Case study: a nanobody against a LuxR C-terminal-related transcriptional regulator

The target is a LuxR C-terminal-related transcriptional regulator from Neptuniibacter sp.; the sequence shown may be only one domain of it. Such domains typically bind DNA through a helix-turn-helix.

Target: MPSKKVDQLTERQKTVLEGIVQGKSFYVIGCDLGISEAGVRDHMDRIYKRIGVNNRTAAAVAYLKHLNPGMKTRAIGM

Starting nanobody: QVQLVESGGGSVQAGGSLRLSCAASGTTLSKRIVGWFRQAPGKEREGVAALNEQLGVEYYADSVKGRFTVSLDNAKNTVYLQMNSLKPEDTALYYCAAQKIIGLRLLELKDYAYWGQGTQVTVSA

Predicted complex (target, then binder):
Amino acid sequence: MPSKKVDQLTERQKTVLEGIVQGKSFYVIGCDLGISEAGVRDHMDRIYKRIGVNNRTAAAVAYLKHLNPGMKTRAIGM
Amino acid sequence: QVQLVESGGGSVQAGGSLRLSCAASGTTLSKRIVGWFRQAPGKEREGVAALNEQLGVEYYADSVKGRFTVSLDNAKNTVYLQMNSLKPEDTALYYCAAQKIIGLRLLELKDYAYWGQGTQVTVSA
């Protein structure tokens, strides 16, 4: 379960995910962390691999589910 | 200016149903985290349900899971709380609320900046 793997992320990776949940662009997240937009993208790729998702929406949902146990997800965009 | 206006409260016997509505102006609810909170006499305000429509996520207090459903009609900019199988312990003043900035905790009272006036729900045994 991706949400159960969030604890395996580094603090830096959790900070990147928090920015994604908050709707920040990779550029803004990079500014906040003192790294390039490409550096944020590299962090996101590692996050995807670590928690087993393939896009930023799935990563954001996994993080929210970790923080809010019992959260329900509806089908989006169907 | 953001305004939230609740309606649909009333009195009902245990086992009954009510649907609360919360119409918003000055903001687009589908772009925010929207929540329902309640406060019974002598108790602190507590979270009931929350919705992040963009991500398609819903969150419920344990005491209402399976009985209450939050939803949004984007065309009417209105969020609903469908309350089924009502119990006397659901008696409270119910508030609609929205977060100013998209937050991480879905039912944390302190993350909500905009509030309605409340609508009373009374459930008799």
């Amino acid at each position: 379960m991706p949400s159960k793997k969030v604890d395996q992320l580094t603090e830096r990776q959790k900070t990147v995910l928090e920015g994604i949940v908050q709707g920040k662009s990779f550029y803004v997240i990079g500014c906040d962390l003192g790294i390039s937009e490409a550096g944020v993208r590299d962090h996101m790729d590692r996050i995807y691999k670590r928690i087993g998702v393939n896009n930023r929406t799935a990563a954001a949902v996994a993080y929210l589910k970790h923080l809010n146990p019992g959260m329900k997800t509806r089908a989006i965009g169907m | 200016q953001v305004q939230l206006v609740e309606s649909g409260g009333g009195s009902v016997q245990a086992g009954g149903s009510l649907r609360l509505s919360c119409a918003a102006s000055g903001t687009t609810l589908s772009k925010r985290i929207v929540g329902w909170f309640r406060q019974a006499p002598g108790k602190e305000r507590e979270g009931v349900a929350a919705l992040n429509e963009q991500l398609g996520v819903e969150y419920y207090a344990d005491s209402v899971k399976g009985r209450f459903t939050v939803s949004l009609d984007n065309a009417k900019n209105t969020v609903y709380l469908q309350m089924n199988s009502l119990k006397p312990e659901d008696t409270a003043l119910y508030y609609c609320a929205a977060q100013k900035i998209i937050g991480l905790r879905l039912l944390e009272l302190k993350d909500y900046a905009y509030w309605g006036q409340g609508t009373q729900v009374t459930v008799s045994a």

Residues are numbered sequentially along each chain. Nothing here was measured: the structures were predicted by computer, and each replacement was judged on how its modelled interface scored.

The site on the target joined two surfaces. Its helices offered a largely nonpolar face, with V21, A60, V61, Y63, L64 and L67, edged by E18 and Q22. Beside it lay a loop running from N68 to R74, with M71 exposed and positive charge at K72 and R74. The nanobody met this site with CDR2 and CDR3. In CDR2, E53 and E58 formed salt bridges with target R74, V57 packed on V61 and M71, and Y59 lay along the loop. In CDR3, I102 packed on V21 and Q22, L104 reached into the helical face, R105 held L67, and L106 sat against N68 and M71.

Trial 1. The replacement was L106I, in CDR3. L106 packed on target N68 and M71, and its backbone hydrogen-bonded to N68. Computed binding went down, and the starting design remained the running best. I106 kept the backbone bond and the packing on N68 but lost M71, so the branched side chain probably filled that spot less well.

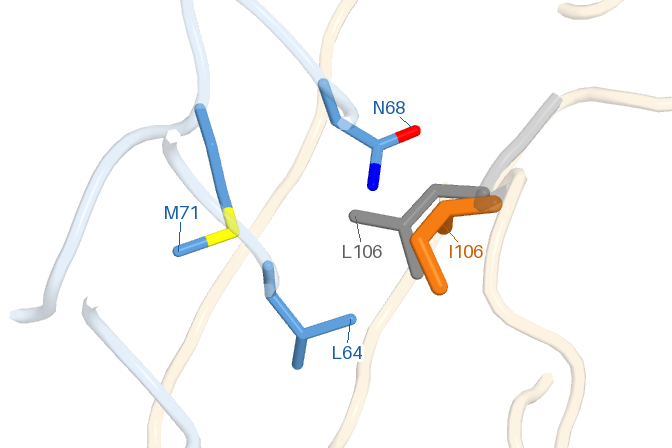
L106I beside target residues L64, N68 and M71, with the old side chain in gray, the new one in orange and the target in blue. Dashes in these pictures mark polar contacts in a single prediction; only those that persist from model to model count as bonds in the text.

Trial 2. Two CDR3 replacements came together, L104Q and L106M. L104 packed on target E18, V21, Y63 and L67, L106 on N68 and M71, and the backbones of both bonded to N68. The modelled interface deteriorated severely, and the pair was dropped. The new complex was not predicted reliably enough to read its contacts. Polar glutamine may suit the nonpolar pocket poorly, but the trial cannot separate the two changes.

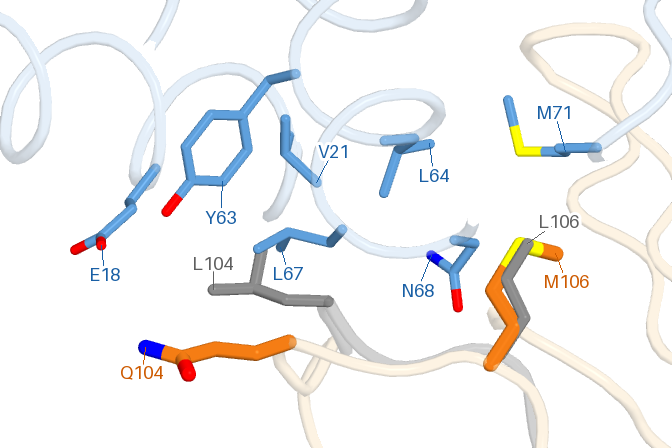
L104Q and L106M, with target residues E18, V21, Y63, L64, L67, N68 and M71.

Trial 3. Y59N changed a CDR2 residue whose ring packed on N68, G70 and M71 of the target loop. The replacement was predicted to be harmless, leaving binding about level, and the running best was kept. N59 touched only M71, which suggests that the tyrosine's wider contact had contributed little.

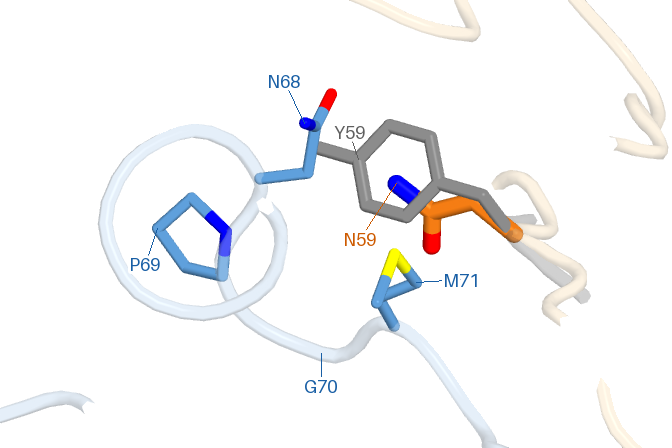
Y59N, with target residues N68, P69, G70 and M71.

Trial 4. G56R put a long, charged side chain in CDR2 where glycine had offered only a backbone-to-backbone hydrogen bond with target R74. Predicted affinity hardly moved, and G56 stayed. The backbone bond survived and R56 packed on R74, but two positive charges now sat close together; repulsion may have cancelled the gain in contact.

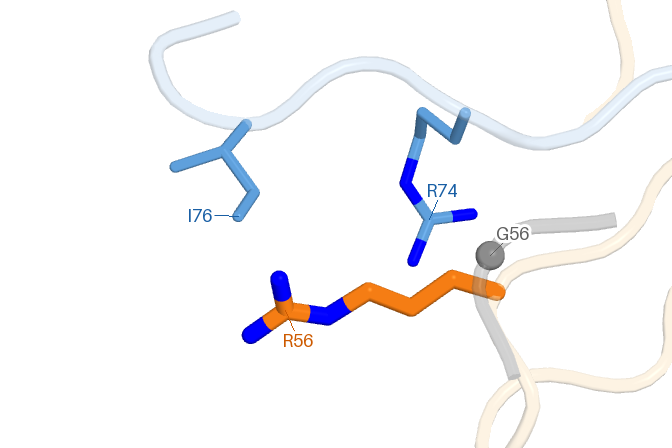
G56R, with target residues R74 and I76.

Trial 5. L106R returned to the CDR3 leucine that packed on target N68 and M71. This replacement was predicted to be very harmful, and L106 was retained. The model gave no dependable placement, so its contacts cannot be described. A charged side chain probably fits poorly where a nonpolar one had packed on methionine.

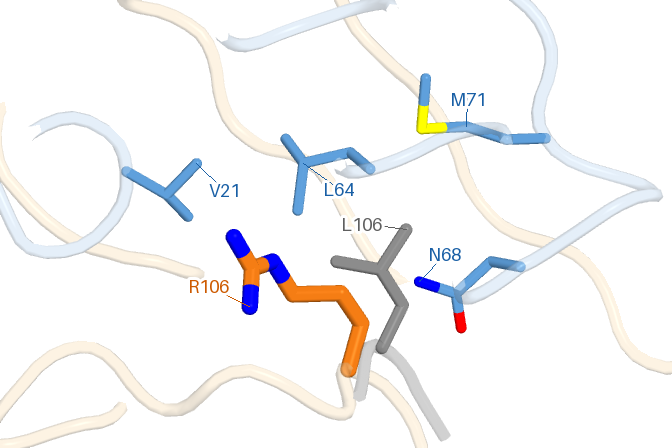
L106R, with target residues V21, L64, N68 and M71.

Trial 6. L104G removed the whole side chain that packed on target E18, V21, Y63 and L67. Computed binding stayed about where it was, and the running best did not change. G104 kept only the backbone bond to N68, while neighbouring I101 began to pack on Q22. That new contact may have made up part of the loss, but the contacts do not fully explain so mild a result.

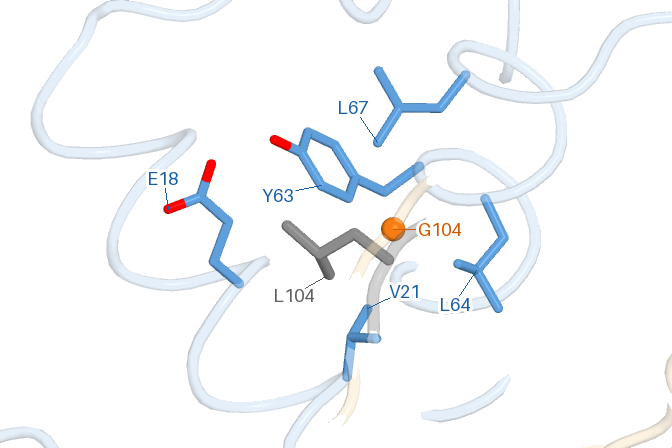
L104G, with target residues E18, V21, Y63, L64 and L67.

Trial 7. G56V placed a small nonpolar side chain in CDR2, again where glycine's backbone bonded to that of target R74. Predicted affinity decreased, and the glycine was kept. V56 preserved the backbone bond and added packing on R74 and I76, so the listed contacts do not account for the drop.

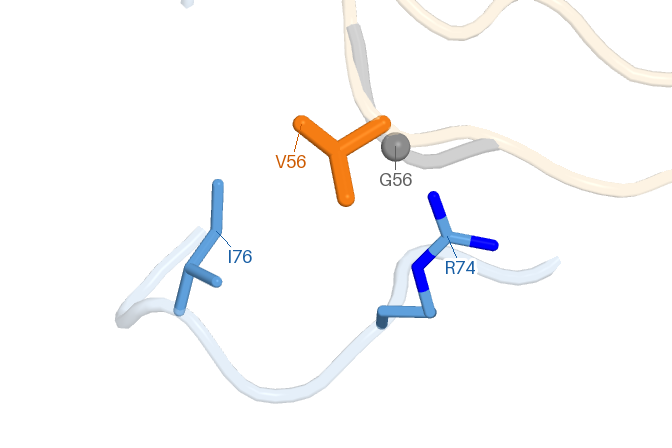
G56V, with target residues R74 and I76.

Trial 8. Q54R altered a CDR2 residue that had made no steady contact with the target. The modelled interface improved, and R54 was carried forward in a new running best. Its side chain hydrogen-bonded to the backbone of V21. Arginine's length and its capacity for hydrogen bonding probably let it use a polar group at the edge of the helical face.

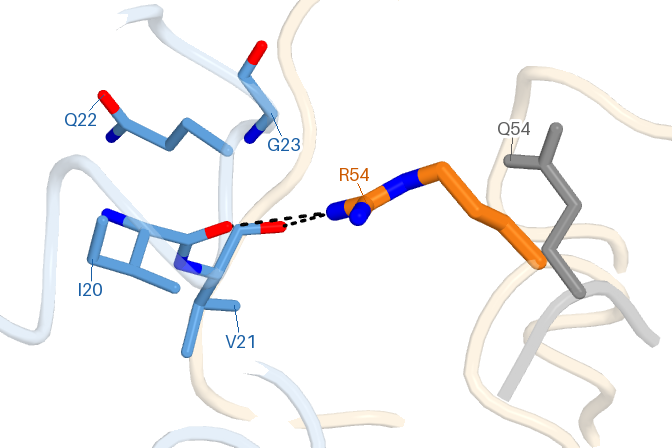
Q54R, with target residues I20, V21, Q22 and G23.

Trial 9. Y59L in CDR2 was combined with G103A in CDR3. Y59 packed on N68, G70 and M71 and its side chain hydrogen-bonded to the backbone of P69, while G103 only grazed V21. Computed binding went up, and both replacements entered the running best. L59 packed on G70 and M71; A103 had no steady contact. A nonpolar leucine plausibly suits M71, though the trial does not show which change mattered.

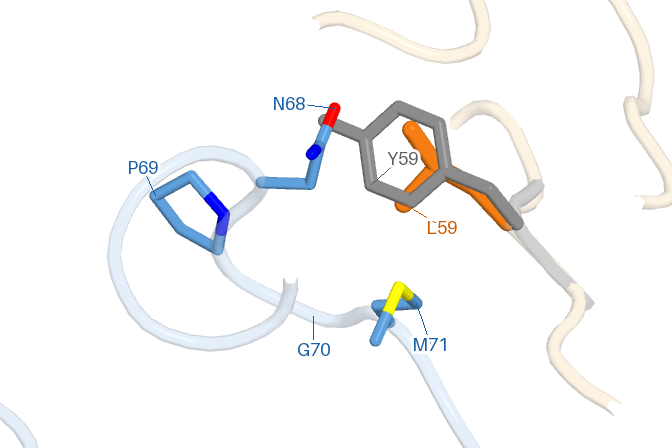
Y59L, with target residues N68, P69, G70 and M71.

Trial 10. L55P replaced a CDR2 leucine that packed on target A60. The modelled interface deteriorated sharply, and L55 was kept. P55 touched V61 instead, R54 lost its hydrogen bonds to the backbone of I20 and V21, and V57 came away from V61, although E58 gained packing on K72. Proline's rigidity probably disturbed the loop around it.

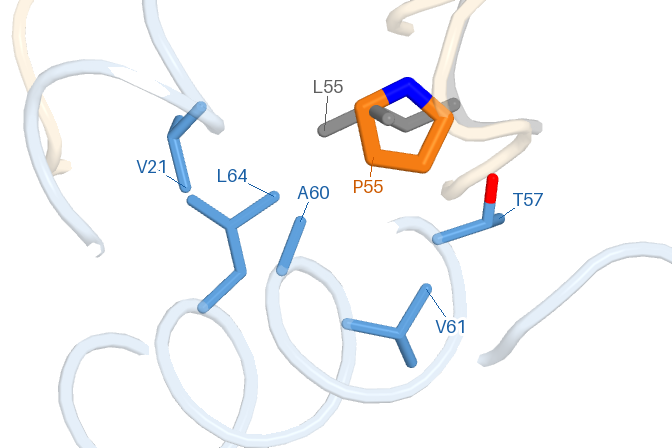
L55P, with target residues V21, T57, A60, V61 and L64.

Trial 11. L59I in CDR2 came with L104Y in CDR3. L59 packed on target G70 and M71, and L104 on E18, V21, Y63 and L67. The pair was predicted to be harmful, and neither was adopted. I59 touched N68 and M71; Y104 gained Q22, including a hydrogen bond, but lost Y63. Nearby, R105 no longer packed on L67, nor L106 on N68. The larger, more polar tyrosine may have crowded its neighbours, but the isoleucine cannot be ruled out as the cause.

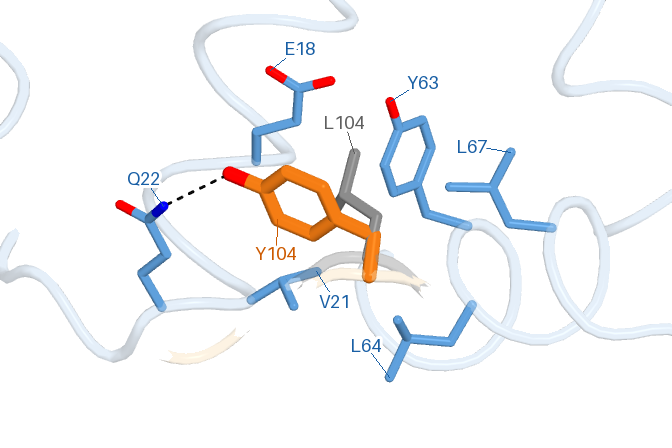
L104Y, with target residues E18, V21, Q22, Y63, L64 and L67.

Trial 12. I102H and L106Y were both in CDR3. I102 packed on target V21 and Q22, and L106 on N68 and M71. Predicted affinity decreased, and both original residues stayed. H102 made only slight contact with Q22. Y106 packed on L64 and M71 and kept its backbone bond to N68, yet R54 and L55 lost their target contacts. Polar histidine is probably a poor match for V21, but the two effects cannot be separated.

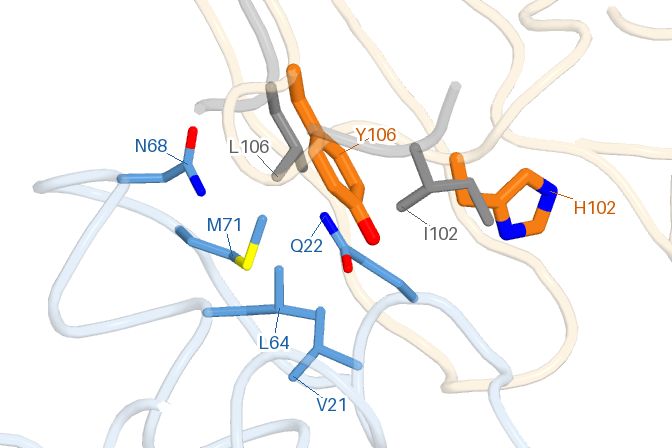
I102H and L106Y, with target residues V21, Q22, L64, N68 and M71.

Trial 13. N52F changed a CDR2 asparagine that had no steady contact with the target. Computed binding went up, and F52 joined the running best. The new ring packed on L64, and the backbone of I102 gained a hydrogen bond to Q22. A nonpolar aromatic side chain probably suits exposed L64 better than a polar one.

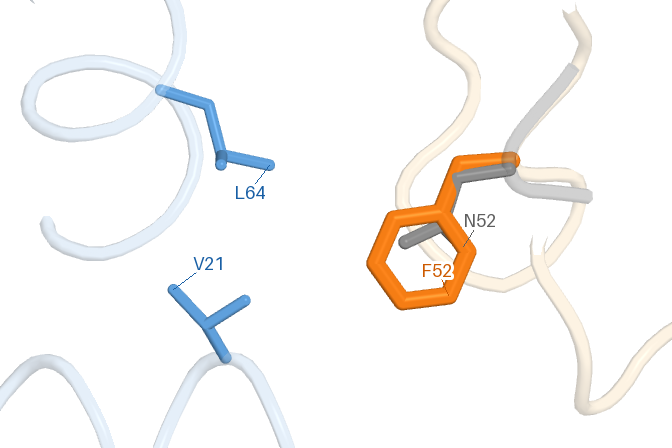
N52F, with target residues V21 and L64.

Trial 14. L106D put a negative charge at the CDR3 position that packed on target N68 and M71. The replacement was predicted to be severely harmful, and L106 stayed. D106 hydrogen-bonded to N68 but lost the packing on M71, and R105 let go of L67. L55 gained contact with L64. One polar bond probably could not repay the lost nonpolar contact.

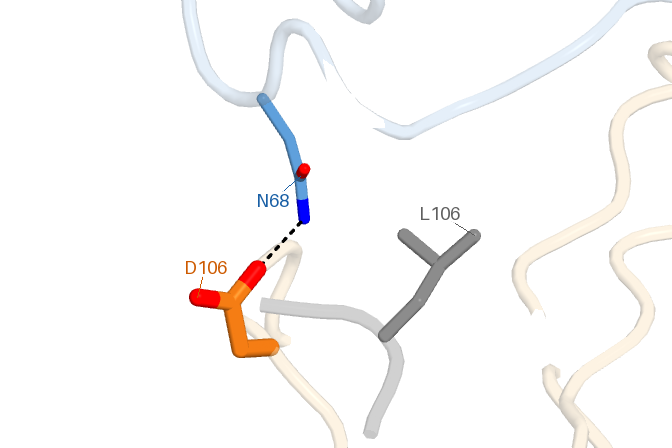
L106D beside target residue N68, with the old binder laid onto the new pose.

Trial 15. F52I and E58F were both in CDR2. F52 packed on target L64; E58 formed a salt bridge with R74 and a backbone-to-backbone bond with K72. Together they weakened computed binding greatly, and neither was kept. I52 scarcely reached L64. F58 kept the backbone bond and packed on K72, T73 and R74, but an uncharged ring cannot form the salt bridge, a likely part of the loss.

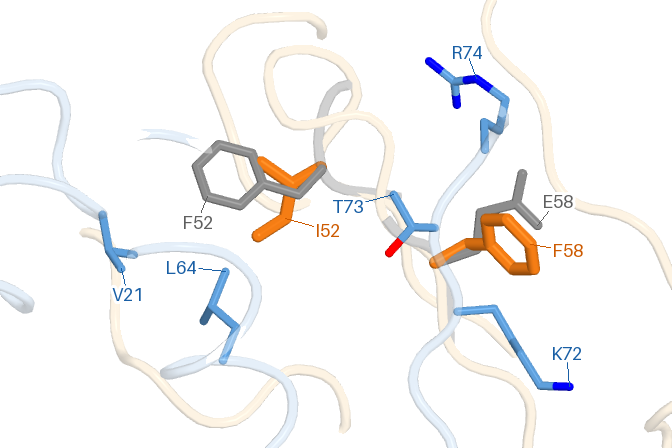
F52I and E58F, with target residues V21, L64, K72, T73 and R74.

Trial 16. L104K and R105P were neighbours in CDR3. L104 packed on target E18, V21, Y63 and L67; R105 packed on L67 and its side chain hydrogen-bonded to that residue's backbone. The modelled interface deteriorated, and the running best stood. K104 gained a salt bridge with E18 but lost V21, while P105 kept only a faint touch on N68. Proline has no side-chain group for the lost hydrogen bond, which may have outweighed the new charge pair.

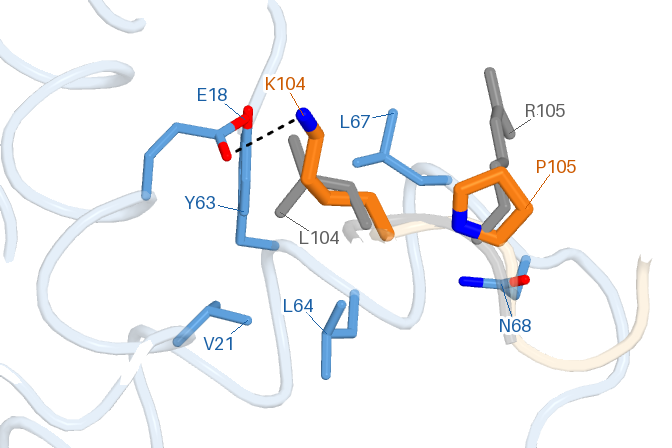
L104K and R105P, with target residues E18, V21, Y63, L64, L67 and N68.

Trial 17. F52N and R54Q were both in CDR2. F52 packed on target L64, and the side chain of R54 hydrogen-bonded to the backbone of V21. Predicted affinity decreased greatly, and both replacements were rejected. Neither N52 nor Q54 made a steady contact, and I102 lost its backbone bond to Q22. Losing nonpolar packing and a hydrogen bond together is the likely reason.

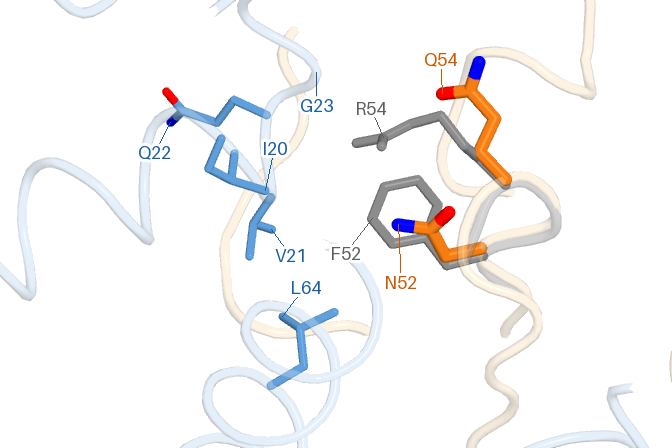
F52N and R54Q, with target residues I20, V21, Q22, G23 and L64.

The overall best design was therefore the one from trial 13, carrying N52F, Q54R, Y59L and G103A. Its computed binding was far better than the starting design's.

Final nanobody: QVQLVESGGGSVQAGGSLRLSCAASGTTLSKRIVGWFRQAPGKEREGVAALFERLGVELYADSVKGRFTVSLDNAKNTVYLQMNSLKPEDTALYYCAAQKIIALRLLELKDYAYWGQGTQVTVSA

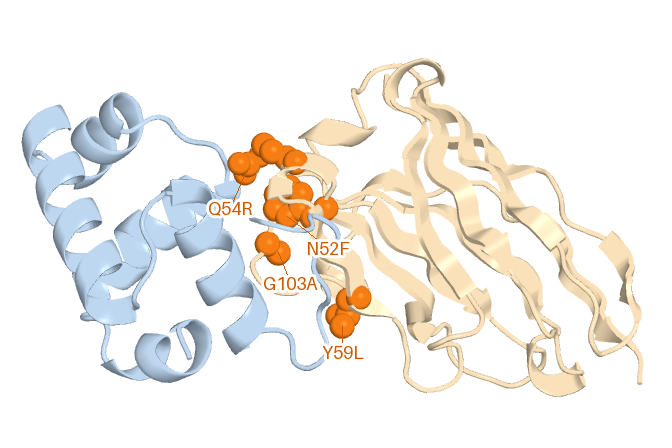
The whole final complex, with the target in pale blue, the binder in pale orange and the side chains that differ from the start as orange spheres.

What this target wants from a binder

The predictions favor a nonpolar core with polar and charged contacts around it. At position 52, an aromatic side chain is favored against target L64. At 54, arginine is favored for its hydrogen bond to the backbone of V21. L55 should keep clear of proline. At 59, leucine is favored against G70 and M71, though it was tested only alongside G103A.

Position 106 is the most demanding in CDR3: it favors leucine against N68 and M71. Isoleucine, arginine and aspartate were each predicted to be harmful there alone, while methionine and tyrosine failed only in company. Position 104 is less certain. Leucine fills the helical face, yet glycine was predicted to be harmless, and the larger losses there came with second changes.

Negative charge at E53 and E58 suits R74, although E53 was never varied and E58 only in a pair. G56 tolerated arginine but not valine, so glycine is the cautious choice. I102 and R105 are worth keeping for V21, Q22 and L67, again on evidence from pairs. Above all, the predictions advise against charge at 106 and proline at 55, and against counting a new contact as a gain when its neighbours lose theirs.